Client: The target is a bacterial methylated-DNA--[protein]-cysteine S-methyltransferase.

Target sequence: MTSFTEKVIDIIQNIPEGKVMTYGQIARLAGNHRAARQVARILHSMSKKYGLPWHRVINAKGQIAIADEGAYQEQVMNLQMEGVEVGVNGSVDLDKYQAGS

Starting antibody Fv: VH: QVQLVQSGAEVKKPGASVKVSCETSGYTFTKFNISWVRQAPGHGLEWMGWISPYSGKPNYAQKLQGRVTMTTDTSTSTAYMELRSLRSDDTAVYYCARISREVGGFDYWGQGTLVTVSS VL: DIQMTQSPSSVSASVGDRVTITCRASQGISSNLAWFQHKPGKAPKLLIYAASSLLSGVPSRFSGSGSGTDFTLTISSLQPEDFATYYCQQSLSATATFGQGTRLEIK

Predicted complex (target, then binder):
Amino acid sequence: MTSFTEKVIDIIQNIPEGKVMTYGQIARLAGNHRAARQVARILHSMSKKYGLPWHRVINAKGQIAIADEGAYQEQVMNLQMEGVEVGVNGSVDLDKYQAGS
Amino acid sequence: QVQLVQSGAEVKKPGASVKVSCETSGYTFTKFNISWVRQAPGHGLEWMGWISPYSGKPNYAQKLQGRVTMTTDTSTSTAYMELRSLRSDDTAVYYCARISREVGGFDYWGQGTLVTVSS
Amino acid sequence: DIQMTQSPSSVSASVGDRVTITCRASQGISSNLAWFQHKPGKAPKLLIYAASSLLSGVPSRFSGSGSGTDFTLTISSLQPEDFATYYCQQSLSATATFGQGTRLEIK
């Protein structure tokens, strides 16, 4: 497992309950601001193994990016249960909910 | 083509339980959450909770926490809501409704199930 | 929880009238508001989502407006089939909350 991947996992595991981060933000904090797509791949492949709070990761527009409708609804539910407001089109106010910017 | 068909009316005594079913068709069951909403006579609509058929995870209204259980059966594309320790103020029409990403809310509803709680 | 308050509680109106129903949220909800029509013995029916987006198949005499905390449902020319109870609803938070309803009756 690469040093970048280890940093990404650590950053995601430590996103506080009731807060979110963006894919690009995590990539930057992990040492490669251009690797947002790699962060998404790590979430897809490693969330189950490491128990990652993947629901706390959204895109730079402040929207839930998941295409699968079942996973989308699950992400909305989990965020709302943590007190995060989620609007139409999966919109989250980054000014209010973004951690560690 | 999307249909939500609920089980029939029930008459119960205080302290009993009721389990209402909501059989779905015309769409992929695991792709949409199911919400339960009730209306007591002379009152407005009250949200009870929702369940993800994708994961089986429910989220309940705080008022009902501890008395309600929502489940799904993916093999029959059916959602269930069980309300325990029934009281007279639980008399209501109970609805299931599908939650749509596109509208951010309840686009298709079941026909409703009247539950009457009386001694 | 986000409280939704509708006004008025009831309206008595005639066919052809213009009817306006308001909904106020206890905090800002942007445009995250839906309007439902509910007739006795039938399931609620979604009319408008995202404050102003008309659902396909809903007559154009229905319109919604507002953002933030104050929202309005307007029926431009009331028809016999429009007599019902109308609810606003938000689903921004974990608890989806409805307004208390506005009953629209024949005058």

Consultant: All structures and binding effects here are computed estimates that experiments would need to confirm.

Client: Numbering each chain sequentially, what does VH Y54F/VL A94P do?

Consultant: It is predicted to be very harmful. VH Phe54 still lies against target Gly70, Ala71 and Glu74, and VL Pro94 against target Gln80, so contacts don't explain it. The missing hydroxyl or proline's backbone restriction could be responsible.

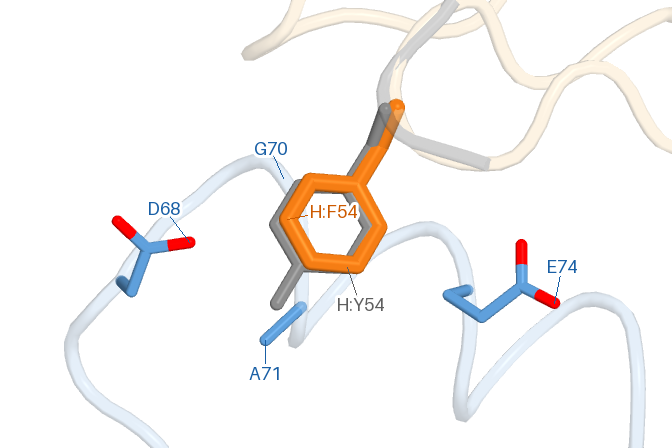
VH Y54F near target Gly70, Ala71 and Glu74, with the old side chain gray, the new orange and target residues blue. These views use one predicted model apiece and draw its polar contacts as dashes; the discussion ignores those that don't recur across predictions.

Client: What about VH R101L/VL L92T?

Consultant: This mutant is computed to be unfavorable. In CDR-H3, leucine cannot reproduce Arg101's salt bridge to target Glu69 or its hydrogen bond to the target's Ile66 backbone. In CDR-L3, Thr92 loses Leu92's backbone hydrogen bonds to target Gln80 and Val86. The pose shifts, and either edit could be the cause.

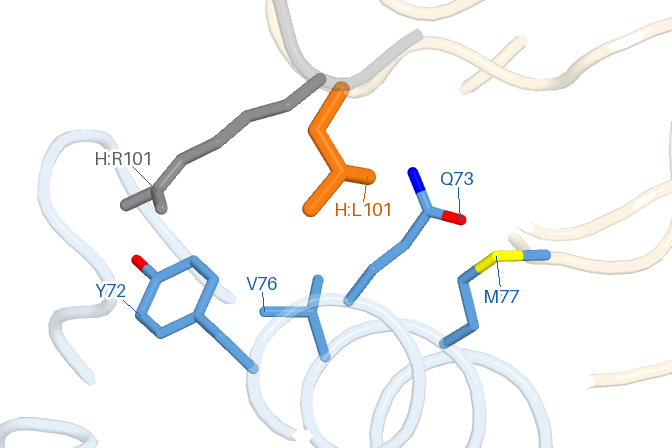
VH R101L near target Tyr72, Gln73 and Val76, with the old binder superimposed on the new pose.

Client: And VL S30K/S91I/S93T?

Consultant: Together they are predicted to be helpful, and become the reference. VL Lys30 brings a positive charge just within reach of target Asp93. VL Ile91 keeps serine's backbone hydrogen bond to target Gln80, while VL Thr93 gives its own up. Charge complementarity may contribute, but no edit is isolated.

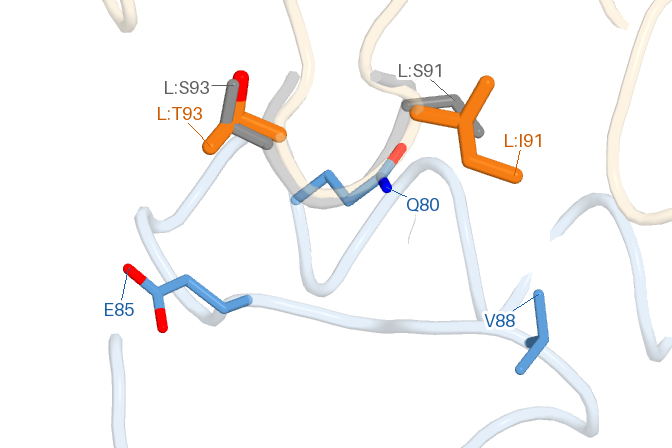
VL S91I/S93T near target Gln80, Glu85 and Val88.

Client: How does VH N33L/I51V/R101Y fare?

Consultant: It is computed to be strongly unfavorable. VH Tyr101 hydrogen-bonds to target Gln80 but abandons arginine's links to Ile66 and Glu69. VH Leu33 adds contact with target Met77, Val51 loses a faint one, and VH Ile99 loses its bond to target Gln73. Both replacements of Arg101 remove its charge, a plausible shared cost.

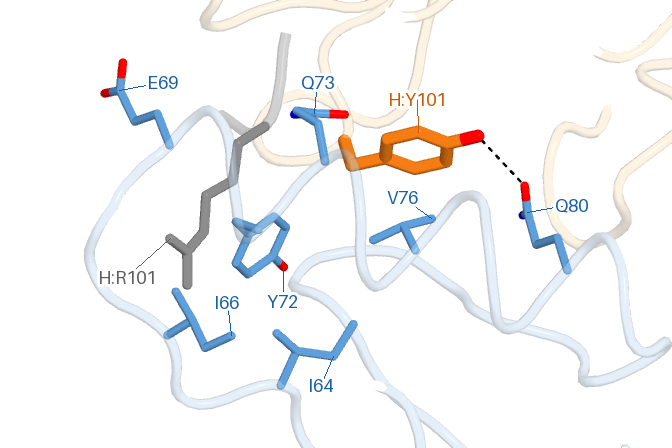
VH R101Y near target Ile66, Glu69, Gln73 and Gln80.

Client: What happens with VH F32L/S52N?

Consultant: The pair is predicted to be harmful. VH Ser52 and Ser55 both hydrogen-bond to target Glu74 in the reference. The longer Asn52 bonds to the target's Gly70 backbone instead, and both Glu74 bonds disappear, which may outweigh the gain. VH position 32 stays peripheral.

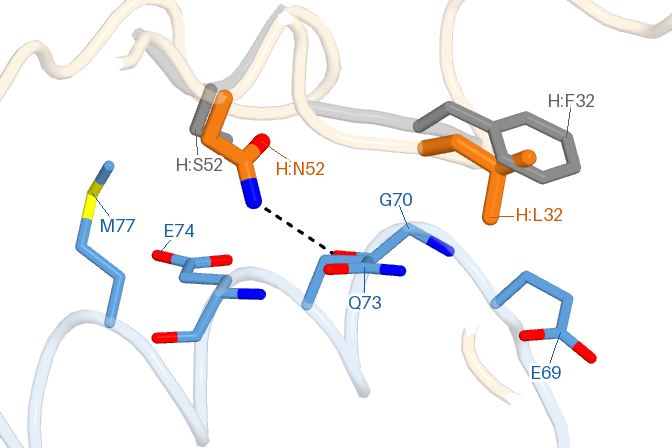
VH F32L/S52N near target Gly70, Gln73 and Glu74.

Client: And VH T30R/N59D with VL A94V?

Consultant: That combination is computed to be unfavorable. VH Arg30 only grazes the target, VH Asp59 keeps asparagine's contact with target Met81, and VL Val94 stays against target Gln80. A charge beside methionine may be costly, and VL Leu92 loses its packing against target Val86, but the cause is uncertain.

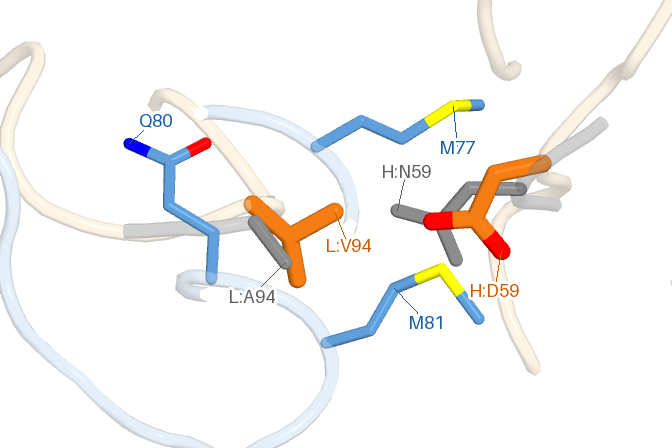
VH N59D/VL A94V near target Met77, Gln80 and Met81.

Client: What about VH K57R alone?

Consultant: It is predicted to be harmless, with no real gain, so the reference stays. Arginine keeps lysine's hydrogen bond to target Asn78 and trades packing against Met77 and Met81 for a salt bridge to Glu74. The exchanges seem to cancel.

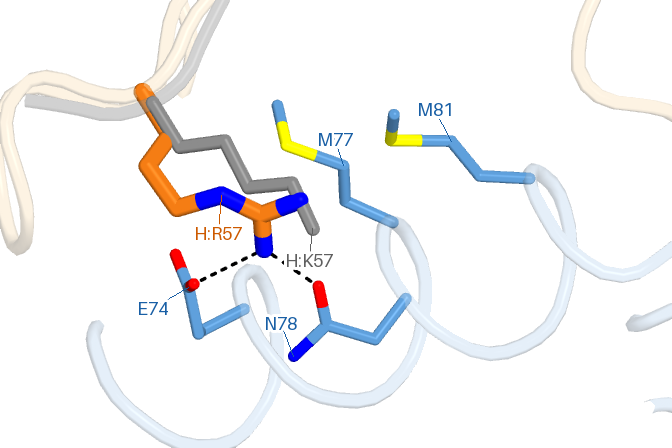
VH K57R near target Glu74, Met77, Asn78 and Met81.

Client: How about VL L92F/T93S/A94M?

Consultant: This is computed to be highly unfavorable. VL Phe92 adds contact with target Gly87, Ser93 regains its bond to target Gln80, and Met94 reaches target Met81. Those gains don't explain the result, though the larger side chains might crowd CDR-L3.

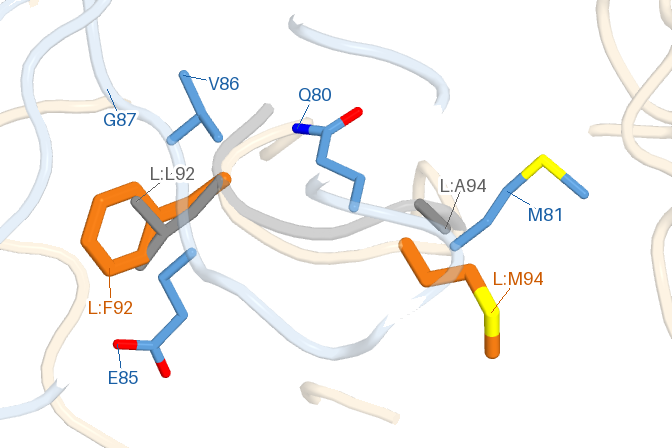
VL L92F/A94M near target Gln80, Met81, Val86 and Gly87.

Client: And VL L92W by itself?

Consultant: The edit is predicted to be harmful. Tryptophan keeps leucine's backbone bonds, touches target Gly87 and hydrogen-bonds to target Glu85, while VH Lys57 loses contact with target Met77. A large ring here may disturb the fit elsewhere.

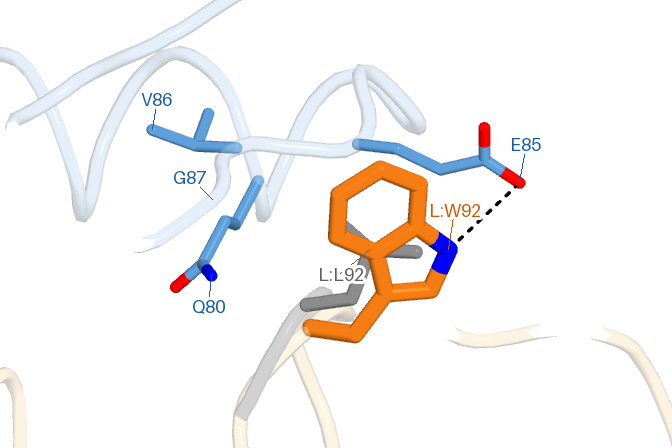
VL L92W near target Gln80, Glu85, Val86 and Gly87.

Client: What does VH I99F/VL A96P do?

Consultant: It is computed to be favorable and becomes the reference. VH Phe99 retains isoleucine's backbone hydrogen bond to target Gln73 and also packs against that residue. VH Asn33 gains a bond to Gln73, although VL Ile91 loses its bond to target Gln80. VL Pro96, like alanine, makes no steady contact, but might stiffen its loop. Either edit could supply the benefit.

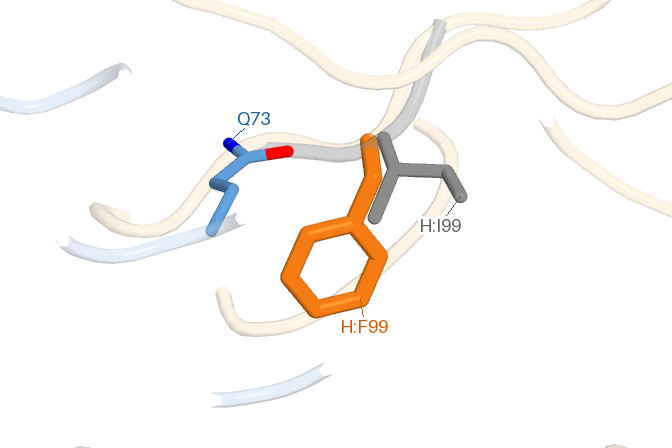
VH I99F near target Gln73.

Client: And VH P58R/G104L?

Consultant: They are predicted to be harmful. VH Leu104 rests against target Gly87 and Val88, where glycine hardly reached, and VH Arg58 stays marginal. Contacts don't account for the loss, but replacing proline and glycine could alter loop shapes.

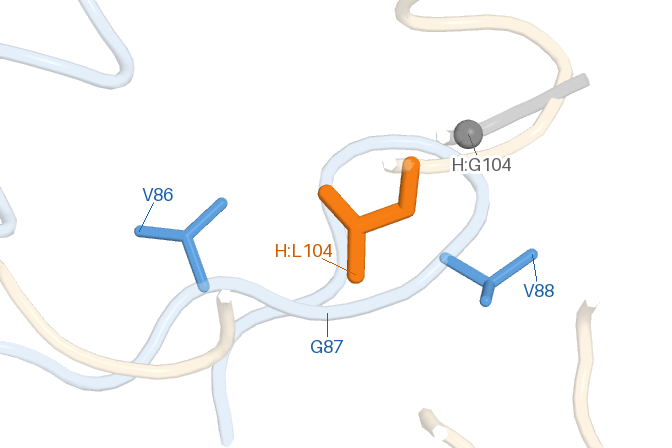
VH G104L near target Val86, Gly87 and Val88.

Client: What about VH W50Q?

Consultant: This edit is predicted to be helpful, and is carried into the reference. Glutamine packs against target Met77 as tryptophan did, while a salt bridge between VL Lys30 and target Asp93 is lost. The contacts leave the gain unexplained; perhaps the slimmer, flexible side chain fits more easily.

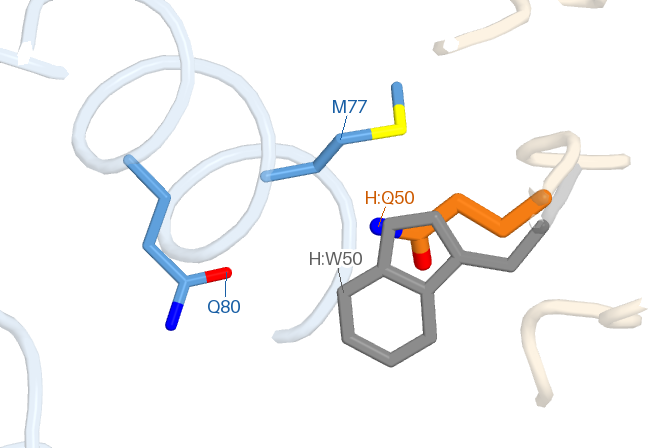
VH W50Q near target Met77 and Gln80.

Client: How does VH N33H with VL L92G/T93H compare?

Consultant: It is computed to be strongly unfavorable. VL Gly92 keeps the backbone bonds but has no side chain to cover target Glu85 and Val86. VH His33 adds contact with target Met77, and VL His93 with Glu85. However, VH Arg101 loses its bond to target Ile66, and VL Gln27 its bond to Glu85. Removing leucine is a plausible contributor.

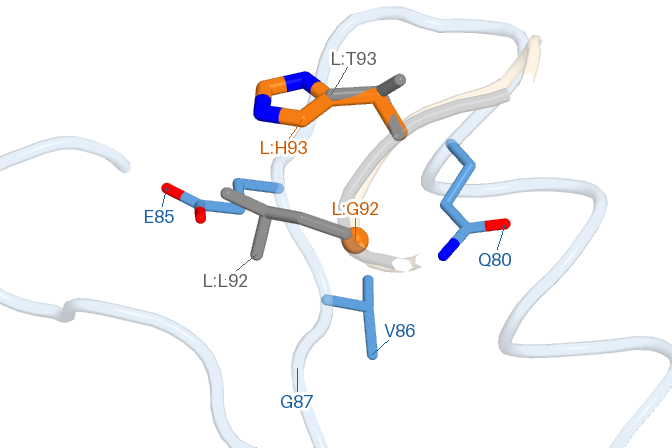
VL L92G/T93H near target Gln80, Glu85 and Val86.

Client: And VH Y54M/VL T93N?

Consultant: The mutant is predicted to be very harmful. No reliable binding arrangement emerges, so its contacts are unknown. VH Tyr54 covered target Gly70, Ala71 and Glu74, whereas VL Thr93 was peripheral. That casts suspicion on losing tyrosine, although neither of its replacements appears alone.

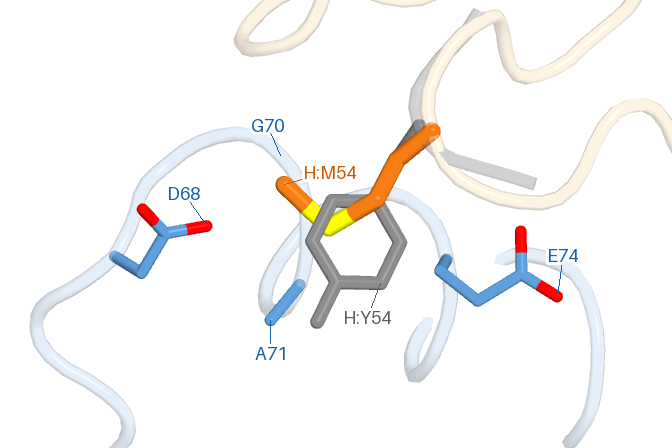
VH Y54M near target Gly70, Ala71 and Glu74, with the mutant superimposed on the earlier pose.

Client: What does VL L92R do?

Consultant: It is computed to be highly unfavorable. Arginine forms a salt bridge with target Glu85 but loses leucine's packing and backbone bond with target Val86. VH contacts with target Gln73 and Ile66 also suffer. Considering all its replacements, this position seems to need leucine's size and nonpolar shape.

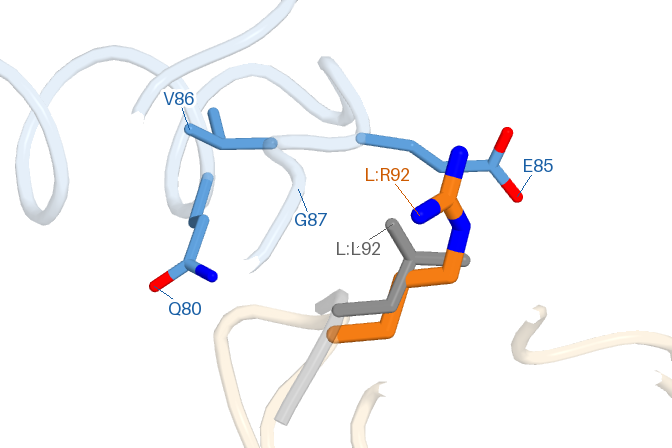
VL L92R near target Gln80, Glu85 and Val86.

Client: And VH F32W/Q50E/F99A?

Consultant: These are predicted to be very harmful, and the antibody adopts a different pose. VH Ala99 leaves target Gln73, VH Glu50 leaves target Met77, and both merely brush target Val88. VH Trp32 makes no steady contact. Lost packing or a new negative charge near this acidic surface could be responsible.

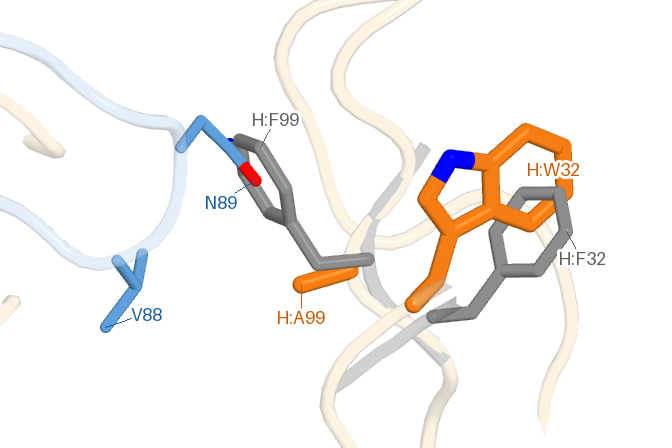
VH F32W/F99A near target Val88 and Asn89, with the old binder superimposed on the new pose.

Client: Which design comes out best?

Consultant: The one carrying VH W50Q/I99F and VL S30K/S91I/S93T/A96P. It is computed to be far more favorable than the start, with a confidently modelled interface.

Its sequence: VH: QVQLVQSGAEVKKPGASVKVSCETSGYTFTKFNISWVRQAPGHGLEWMGQISPYSGKPNYAQKLQGRVTMTTDTSTSTAYMELRSLRSDDTAVYYCARFSREVGGFDYWGQGTLVTVSS VL: DIQMTQSPSSVSASVGDRVTITCRASQGIKSNLAWFQHKPGKAPKLLIYAASSLLSGVPSRFSGSGSGTDFTLTISSLQPEDFATYYCQQILTATPTFGQGTRLEIK

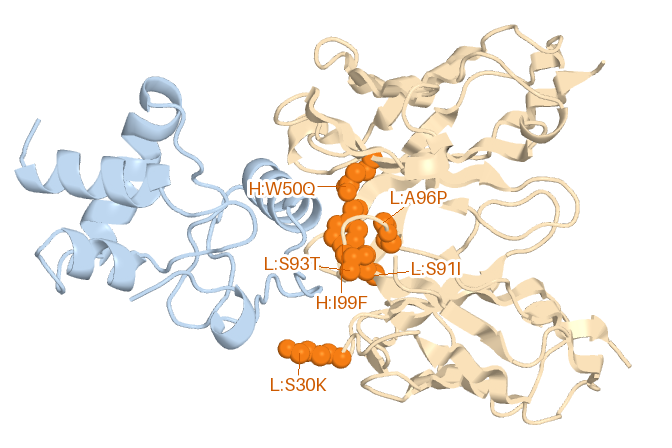
The whole complex, with the target pale blue, the binder pale orange and side chains differing from the start as orange spheres.

Client: So what does this target want from a binder?

Consultant: Along the target's helix, the predictions favor a long positive side chain, VH Arg101, for Glu69 and the neighboring Ile66 backbone. They favor VH Tyr54 over Gly70 and Ala71, small hydroxyls at VH 52 and 55 for Glu74, and VH Phe99 with Asn33 at Gln73. Near target Met77 and Asn78, glutamine beats tryptophan at VH 50, and lysine or arginine serves at VH 57.

At target Gln80 and the following loop, they favor VL Leu92, which combines backbone hydrogen bonds with nonpolar packing on Val86, alongside a small VL Ala94.

They argue against bulky or charged replacements at VL 92 and, less certainly because edits came together, against replacing VH Arg101 or Tyr54. Extra contacts or a new salt bridge do not guarantee better predicted binding, especially when existing bonds are displaced.